# Design review: a minibinder against canine interleukin-4

Target, interleukin-4 from Canis lupus familiaris: HNFNITIKEIIKMLNILTARNDSCMELTVKDVFTAPKNTSDKEIFCRAATVLRQIYTHNCSNRYLRGLYRNLSSMANKTCSMNEIKKSTLKDFLERLKVIMQKKYYRH

Starting binder: MSETEKRLRELGSKIGSDNYTEEEAMELLRILSELMEKDEPVPFEVVDEMMDRLSPDKAREAIEMAKKAGKDKLARVMENILKDREQ

Modelled complex:
């Protein structure tokens, strides 16, 4: 219930963010987020929040990105493992996150 | 949980319930700046909530206090949040 409502809000924010032509979408981030098969939901949220935390220190903290970060952080484990670090644009990361969140929402 | 993390959560809870003093807000800013200087994970959701609840005048005062204390990185984060809020 709260899970589904929060996932729906995350998807709504992702749709808004990926549709915008925002210069922050070109921001290069340290991407610790992977397409996880055997990873808990809370771990997935923690890794996603870790990527998004970078918006604050790179002058890209608009209200939609901050809201997305807060939603992901609220559902996350306190700590998560950092598997590998790759460089991605913020847009590429958000598109991957959207696909994963859509799968979680529609499978429930 | 570290002593620093416990204090941040306590201060964040006060901010989240709109029941805090300016002194407590300034303490939160000092602790956050220390985390940023140590390259430790910073709970920016606390900063975000604080800046959203502060009046624009109080937010500018907090930013100036951070600058005067030499906490330029944190001041920049706060400035960006305030600019976004005003647009």
């Amino acid at each position: 219930h709260n899970f589904n409502i929060t996932i729906k809000e995350i998807i709504k924010m992702l749709n808004i963010l990926t549709a915008r032509n925002d210069s922050c979408m070109e921001l290069t981030v340290k991407d610790v987020f992977t397409a996880p098969k055997n990873t808990s939901d809370k771990e997935i949220f923690c890794r996603a929040a870790t990527v998004l935390r970078q918006i604050y220190t790179h002058n890209c903290s608009n209200r939609y990105l901050r809201g997305l970060y807060r939603n992901l952080s609220s559902m996350a484990n306190k700590t998560c493992s950092m598997n590998e670090i790759k460089k991605s644009t913020l847009k590429d990361f958000l598109e991957r996150l959207k696909v994963i969140m859509q799968k979680k929402y529609y499978r429930h | 949980m570290s002593e620093t993390e416990k204090r941040l959560r306590e201060l964040g809870s006060k901010i989240g319930s709109d029941n805090y003093t300016e002194e407590e807000a300034m303490e939160l800013l000092r602790i956050l700046s220390e985390l940023m200087e140590k390259d430790e994970p910073v709970p920016f959701e606390v900063v975000d909530e604080m800046m959203d609840r502060l009046s624009p005048d109080k937010a500018r005062e907090a930013i100036e206090m951070a600058k005067k204390a030499g906490k330029d990185k944190l001041a920049r984060v706060m400035e960006n949040i305030l600019k976004d809020r005003e647009q």

All structures and binding effects described here were computed predictions, not laboratory measurements.

## 1. M26L, L28A, R53E

The starting binder served as the parent sequence, and its Met26, Leu28 (helix 2) and Arg53 (helix 3) made no lasting target contact. Predicted affinity fell sharply in this mutant. It could not be placed reliably on the target, and the parent was kept.

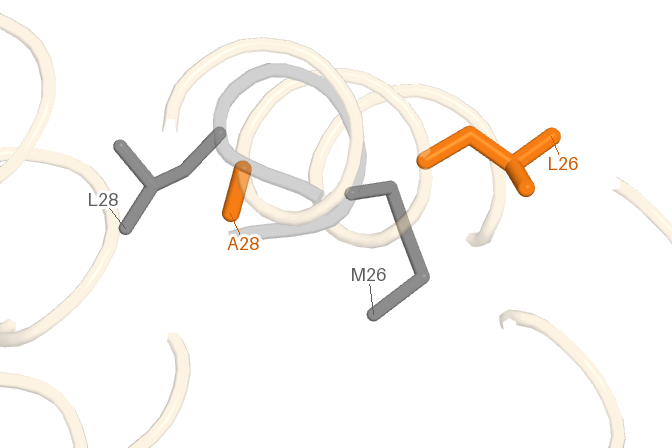
M26L and L28A, with old side chains gray and new ones orange; target residues, blue elsewhere, were too distant to draw. Throughout, dashed lines are the polar contacts of just the one model drawn; only those that persist from model to model count as bonds in the text.

## 2. S13R, D39G, E45D

Binder Glu45 (helix 3) hydrogen-bonded to target Tyr69 and lay against Tyr69 and Arg70, while binder Ser13 and Asp39 had no steady partners. As a variant of the parent sequence, the mutant was modelled as probably weaker and was dropped. Asp45 met target Tyr69 and Ser73 without the hydrogen bond, perhaps because aspartate is shorter, though E45D was not isolated here.

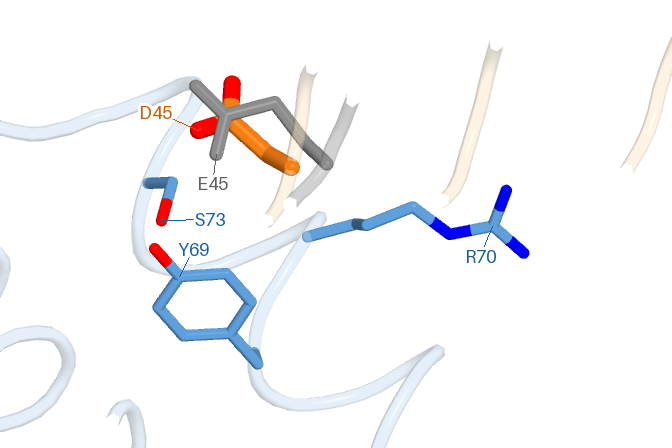
E45D with target Tyr69, Arg70 and Ser73.

## 3. E40N, V42A, M65E

Binder loop residue Val42 grazed target Arg53 and Tyr69; binder Glu40 and Met65 (helix 4) engaged nothing consistently. On evaluation, the mutant was predicted to bind far more weakly and was discarded. No dependable pose emerged to explain why.

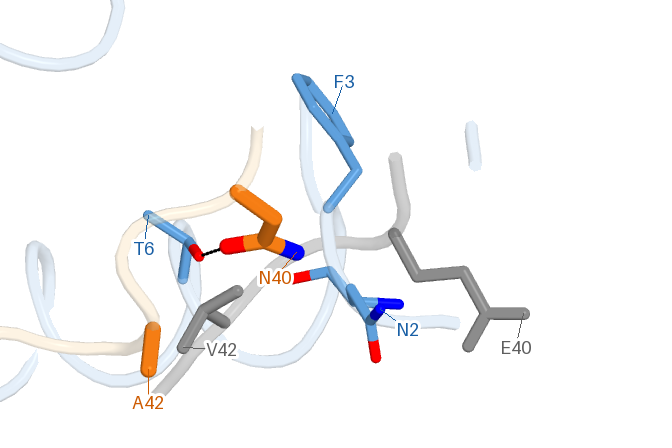
E40N and V42A, parent superimposed, with target Asn2, Phe3 and Thr6.

## 4. F44M, R76S, D84Y

Binder Phe44 (helix 3) rested against target Arg53, Tyr56 and Thr57. On binder helix 5, Arg76 touched target Asn59, and Asp84 contacted target Asn62, hydrogen-bonded to the Arg63 backbone and paired with Arg66. Computed affinity was greatly diminished, so the parent stood. The pose became uncertain, plausibly from losing an aromatic anchor and a salt bridge together.

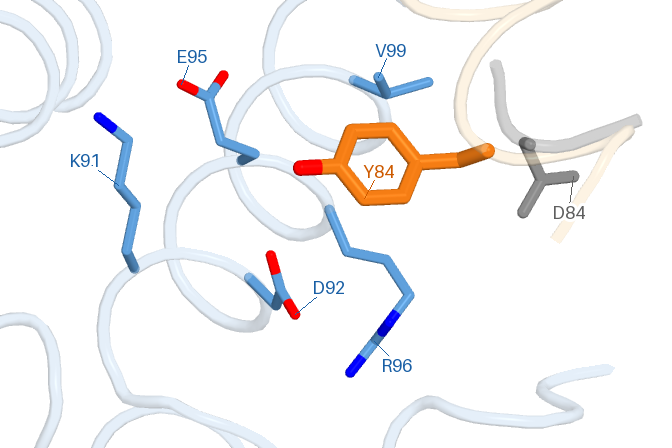
D84Y, parent superimposed, with target Lys91, Asp92, Glu95, Arg96 and Val99.

## 5. R53E, A62V

Neither binder Arg53 nor Ala62 (helix 4) steadily touched the target. This variant was a far weaker binder in prediction and was dropped. It had no reliable pose, and the contacts offered no explanation.

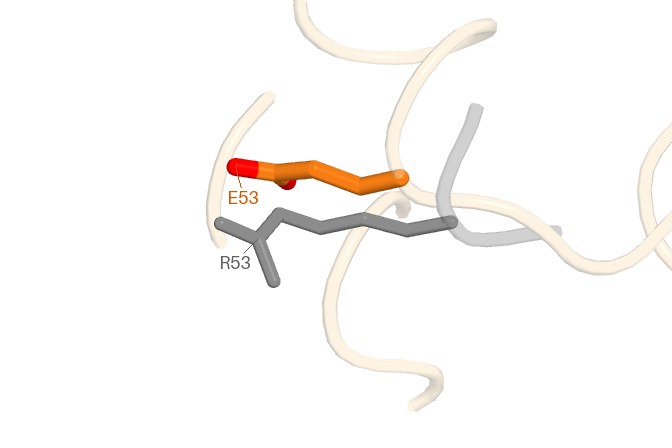
R53E, parent superimposed, with no target residue nearby.

## 6. V42Q, R76Y

Binder Val42 brushed target Arg53 and Tyr69, and binder Arg76 lay against target Asn59. When evaluated, the mutant was expected to bind about as strongly as the parent sequence, which was retained. Gln42 made no steady contact and Tyr76 met target Thr57. Binder Asp39 and Pro41 engaged target Arg53, possibly offsetting contacts lost by binder Phe44 and Glu45.

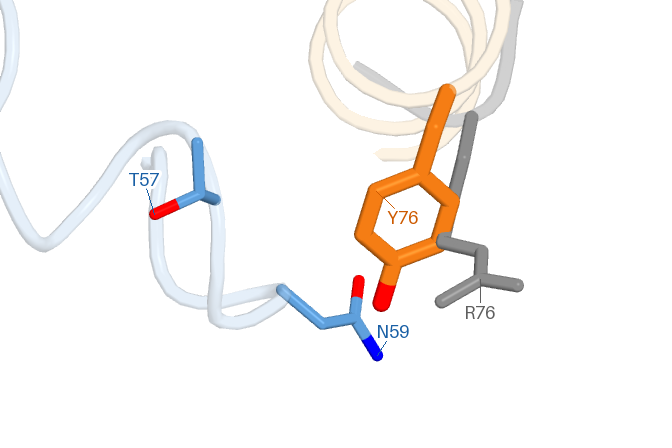
R76Y with target Thr57 and Asn59.

## 7. L28A

Binder Leu28, without a steady target partner, was shortened on its own. Predicted affinity diminished, and the mutation was not kept. The pose was uncertain; altered packing within the binder was one possible cause.

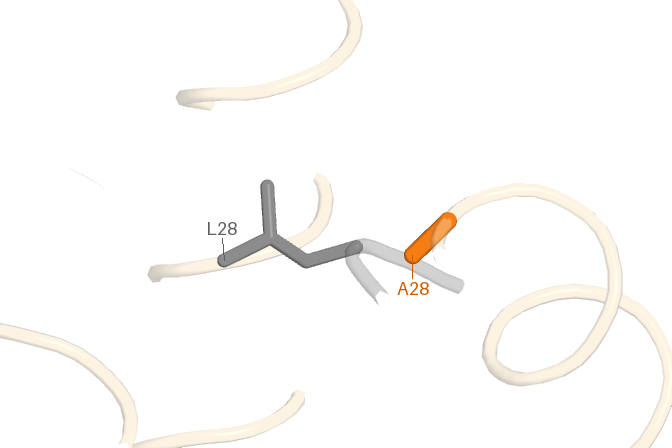
L28A, with no target residue nearby.

## 8. E45D

This mutation alone shortened binder Glu45, the partner of target Tyr69 and Arg70. The variant was probably a weaker binder in the model and was set aside. Asp45 touched only Arg70, and binder Asp52 lost its salt bridge to that residue, although helix 5 gained contacts. Both Asp45 mutants lacked that side chain's hydrogen bond to Tyr69, suggesting that glutamate's reach mattered.

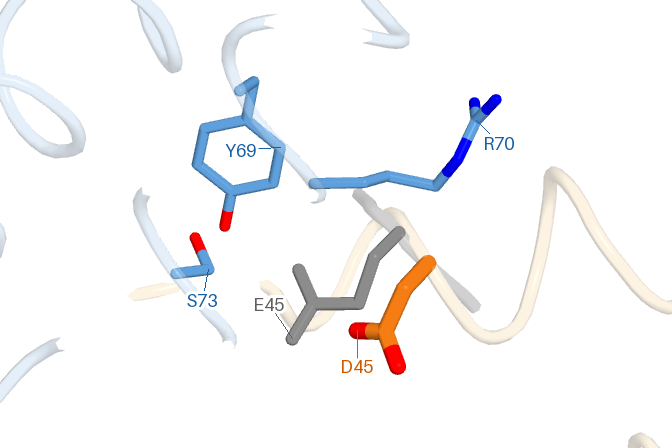
E45D with target Tyr69, Arg70 and Ser73.

## 9. A62V, E86L

Binder Ala62 (helix 4) and Glu86 (helix 5) had no lasting target contacts. On evaluation, this mutant was predicted to bind far more strongly, and it became the parent sequence. Neither new residue engaged the target, so the more hydrophobic pair may have steadied the binder's fold. Neither mutation was tested alone.

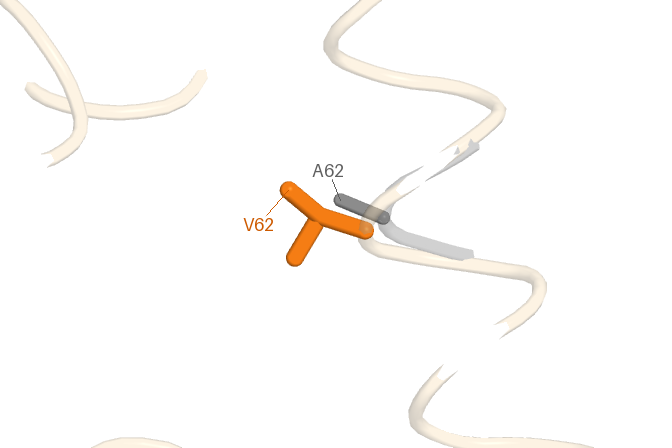
A62V, with no target residue nearby.

## 10. L28A

Binder Leu28, still without a target partner, was shortened in the new parent sequence. Predicted affinity improved, and L28A was carried forward. Ala28 made no steady contact and binder Asp52 lost its salt bridge to target Arg70, so contacts did not explain the gain. Given mutant 7, the effect apparently depended on the surrounding sequence.

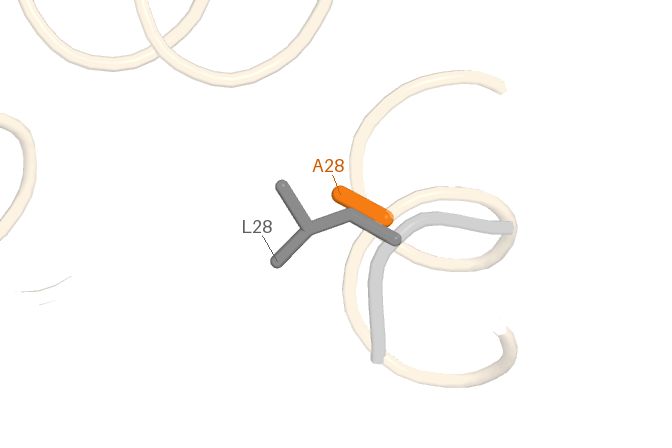
L28A, with no target residue in range.

## 11. D72T

Binder Asp72 (helix 5) had no consistent target contact. The variant was modelled as about equally effective and was not adopted. Thr72 also lacked a partner, suggesting that this charge mattered little.

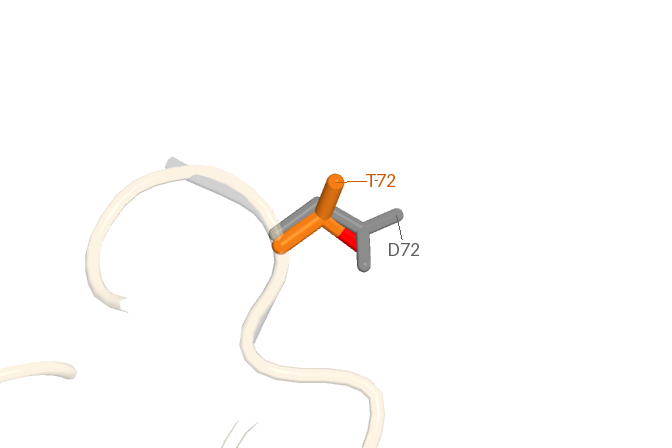
D72T, with no target residue nearby.

## 12. N80Y

Binder Asn80 (helix 5) lay against target Asn59 and hydrogen-bonded to it. The evaluated mutant was predicted to bind about as strongly as the parent sequence, which stayed. Tyr80 bonded to the Asn59 backbone and extended over target Cys60 and Ser61. This target loop seemed to accept a ring without rewarding the extra contact.

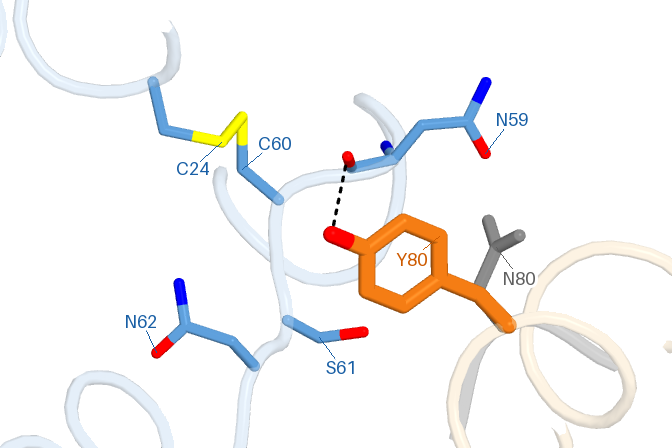
N80Y with target Cys24, Asn59, Cys60, Ser61 and Asn62.

## 13. M26L, R53E, D72T

Binder Met26, Arg53 and Asp72 all lacked steady target partners. Computed affinity was roughly retained, and the parent stood. The replacements also made no contact, but binder Glu5 paired with target Lys78 while binder Glu45 lost its bond to target Tyr69. M26L and R53E had appeared in mutant 1, so this parent was perhaps more tolerant.

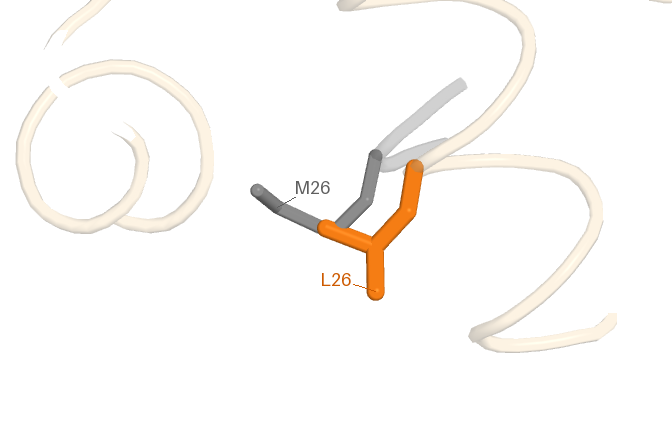
M26L, with no target residue nearby.

## 14. F44W, N80L

Binder Phe44 sat against target Arg53 and Tyr56, and binder Asn80 bonded to target Asn59. This variant was a far weaker predicted binder and was discarded. It adopted a different pose, with Trp44 on target Arg20 and Asp22, and Leu80 on target Asn15 and Ile16. The bulkier indole, the lost polar group, or both may have disfavored the original site.

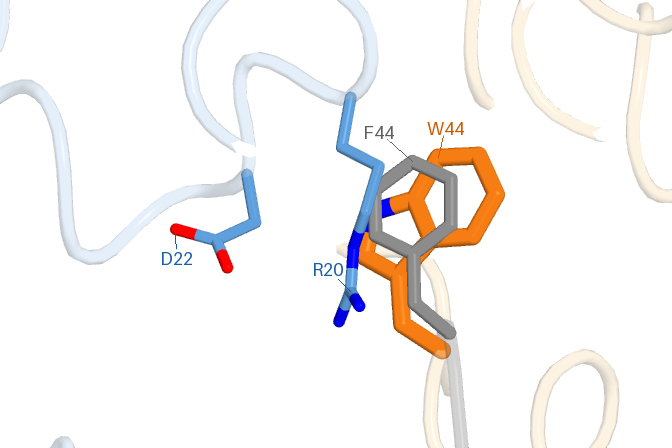
F44W, parent superimposed, with target Arg20 and Asp22.

## 15. V42A, K73D

Binder Val42 skimmed target Arg53 and Tyr69, and binder Lys73 (helix 5) just reached target Thr57. On evaluation, the mutant was expected to bind more weakly and was dropped. Both light contacts vanished, as did hydrogen bonds from binder Glu45 and Asp48 to target Tyr69 and Tyr56. These marginal residues may have helped to seat helix 3.

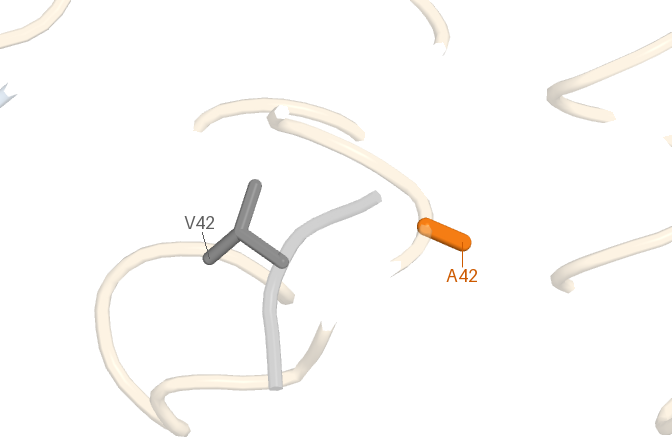
V42A, parent superimposed, with no target residue nearby.

## 16. P41Q, V77Y, I81D

Binder loop residue Pro41 grazed target Arg53. On binder helix 5, Val77 met target Tyr56 and Thr57, and Ile81 met target Tyr56 and Arg66. Predicted affinity dropped steeply, and the parent remained. No trustworthy pose emerged; a large ring and a carboxylate may have disrupted the hydrophobic packing around Tyr56.

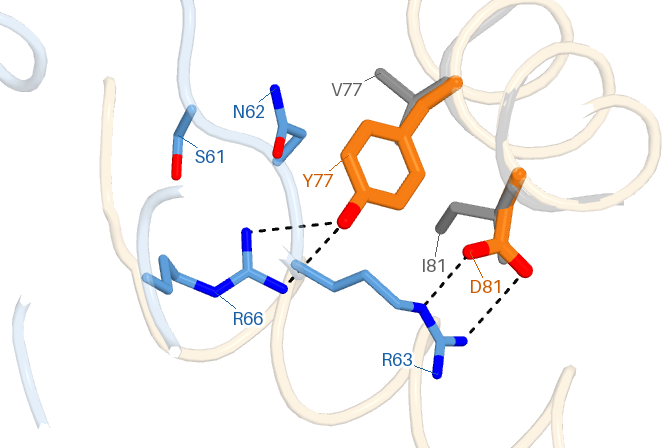
V77Y and I81D, parent superimposed, with target Ser61, Asn62, Arg63 and Arg66.

## 17. S13E, K58E, V77I

Binder Val77 touched target Tyr56 and Thr57, whereas binder Ser13 (helix 1) and Lys58 (helix 4) had no steady partners. The variant was modelled as a far weaker binder and was rejected. Its placement was uncertain, leaving the roles of added negative charge and added bulk unresolved.

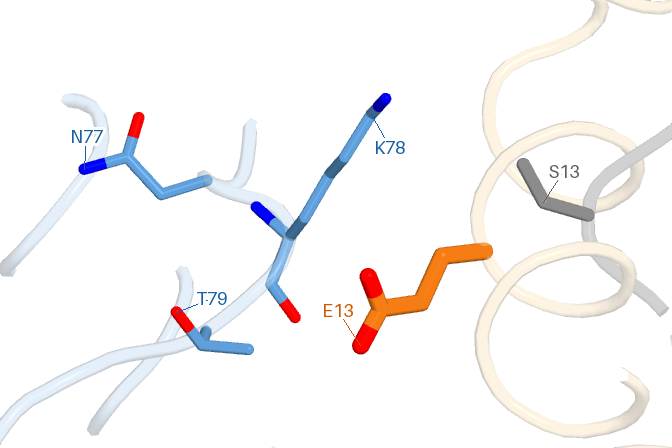
S13E, parent superimposed, with target Asn77, Lys78 and Thr79.

## 18. A28L, E61K, V77I

Binder Ala28 and Glu61 (helix 4) had no lasting contacts, while Val77 lay against target Tyr56 and Thr57. Evaluation predicted that this mutant probably bound more weakly, so it was not kept. Ile77 preserved both contacts, and binder Met1 and Glu5 reached target Lys78. Reversing L28A may have contributed, though nothing isolated it.

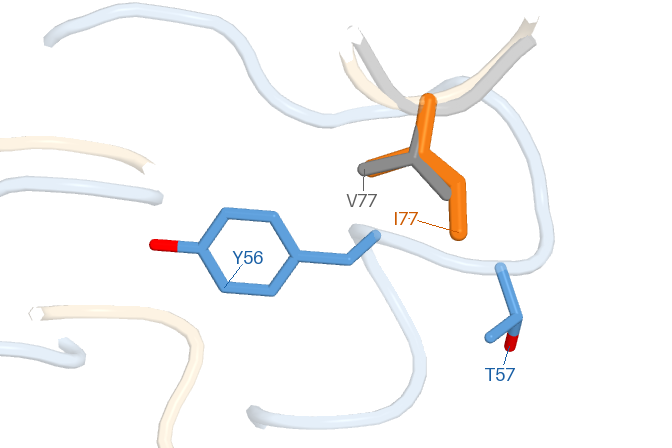
V77I with target Tyr56 and Thr57.

## 19. N80H, I81Q, R85Q

On binder helix 5, Asn80 bonded to target Asn59, Ile81 met target Tyr56 and Arg66, and Arg85 grazed target Arg63. Predicted affinity improved slightly, and all three mutations were kept. His80 hydrogen-bonded to the Asn59 backbone, Gln81 lay against Arg66, and Gln85 brushed it. Binder Phe44 regained target Thr57, while binder Asp48 and Asp52 lost salt bridges to Arg66. Removing a positive charge near the target's arginines may have helped, but no mutation could be credited alone.

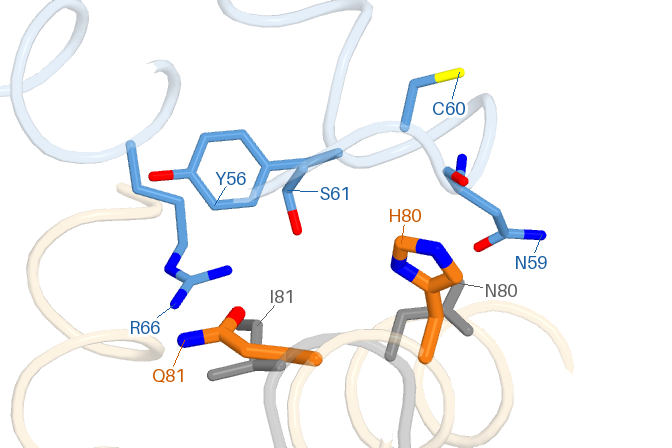
N80H and I81Q with target Tyr56, Asn59, Cys60, Ser61 and Arg66.

## What the predictions favored

Mutant 19 was the best design overall: MSETEKRLRELGSKIGSDNYTEEEAMEALRILSELMEKDEPVPFEVVDEMMDRLSPDKAREVIEMAKKAGKDKLARVMEHQLKDQLQ

It carried L28A, A62V, N80H, I81Q, R85Q and E86L, had a confidently modelled interface, and was predicted to bind far more strongly than the starting binder.

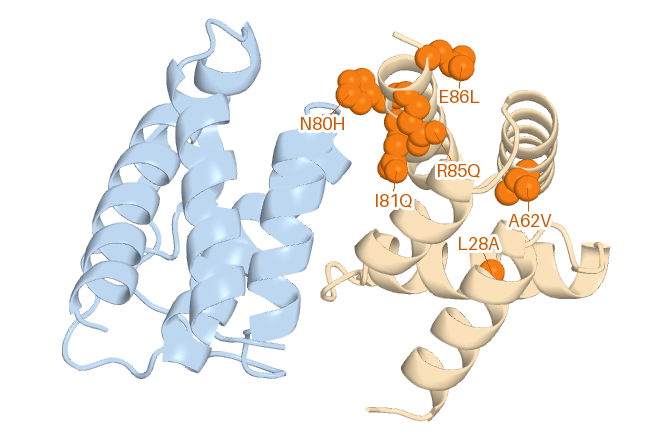
The final complex, with the target pale blue, the binder pale orange and the mutated side chains as orange spheres.

The predictions favored an interface carried by binder helices 3 and 5. On helix 3, they favored phenylalanine at 44 against target Arg53, Tyr56 and Thr57, glutamate at 45 long enough to bond to target Tyr69, and aspartate at 48 linking target Tyr56 and Arg70. On helix 5, they favored a compact valine at 77 against target Tyr56 and a hydrogen-bonding side chain at 80 (histidine, asparagine or tyrosine) beside target Asn59. Isoleucine or glutamine at 81 and aspartate at 84 complemented target Arg66.

The predictions disfavored mutants containing methionine or tryptophan at 44, alanine at 42, larger residues at 77, leucine at 80, aspartate at 81 or tyrosine at 84, although each came with other mutations. Aspartate at 45 was probably unfavorable even alone. The clearest predicted gains came from residues without target contacts: A62V with E86L, followed by L28A, which helped only once that pair was present.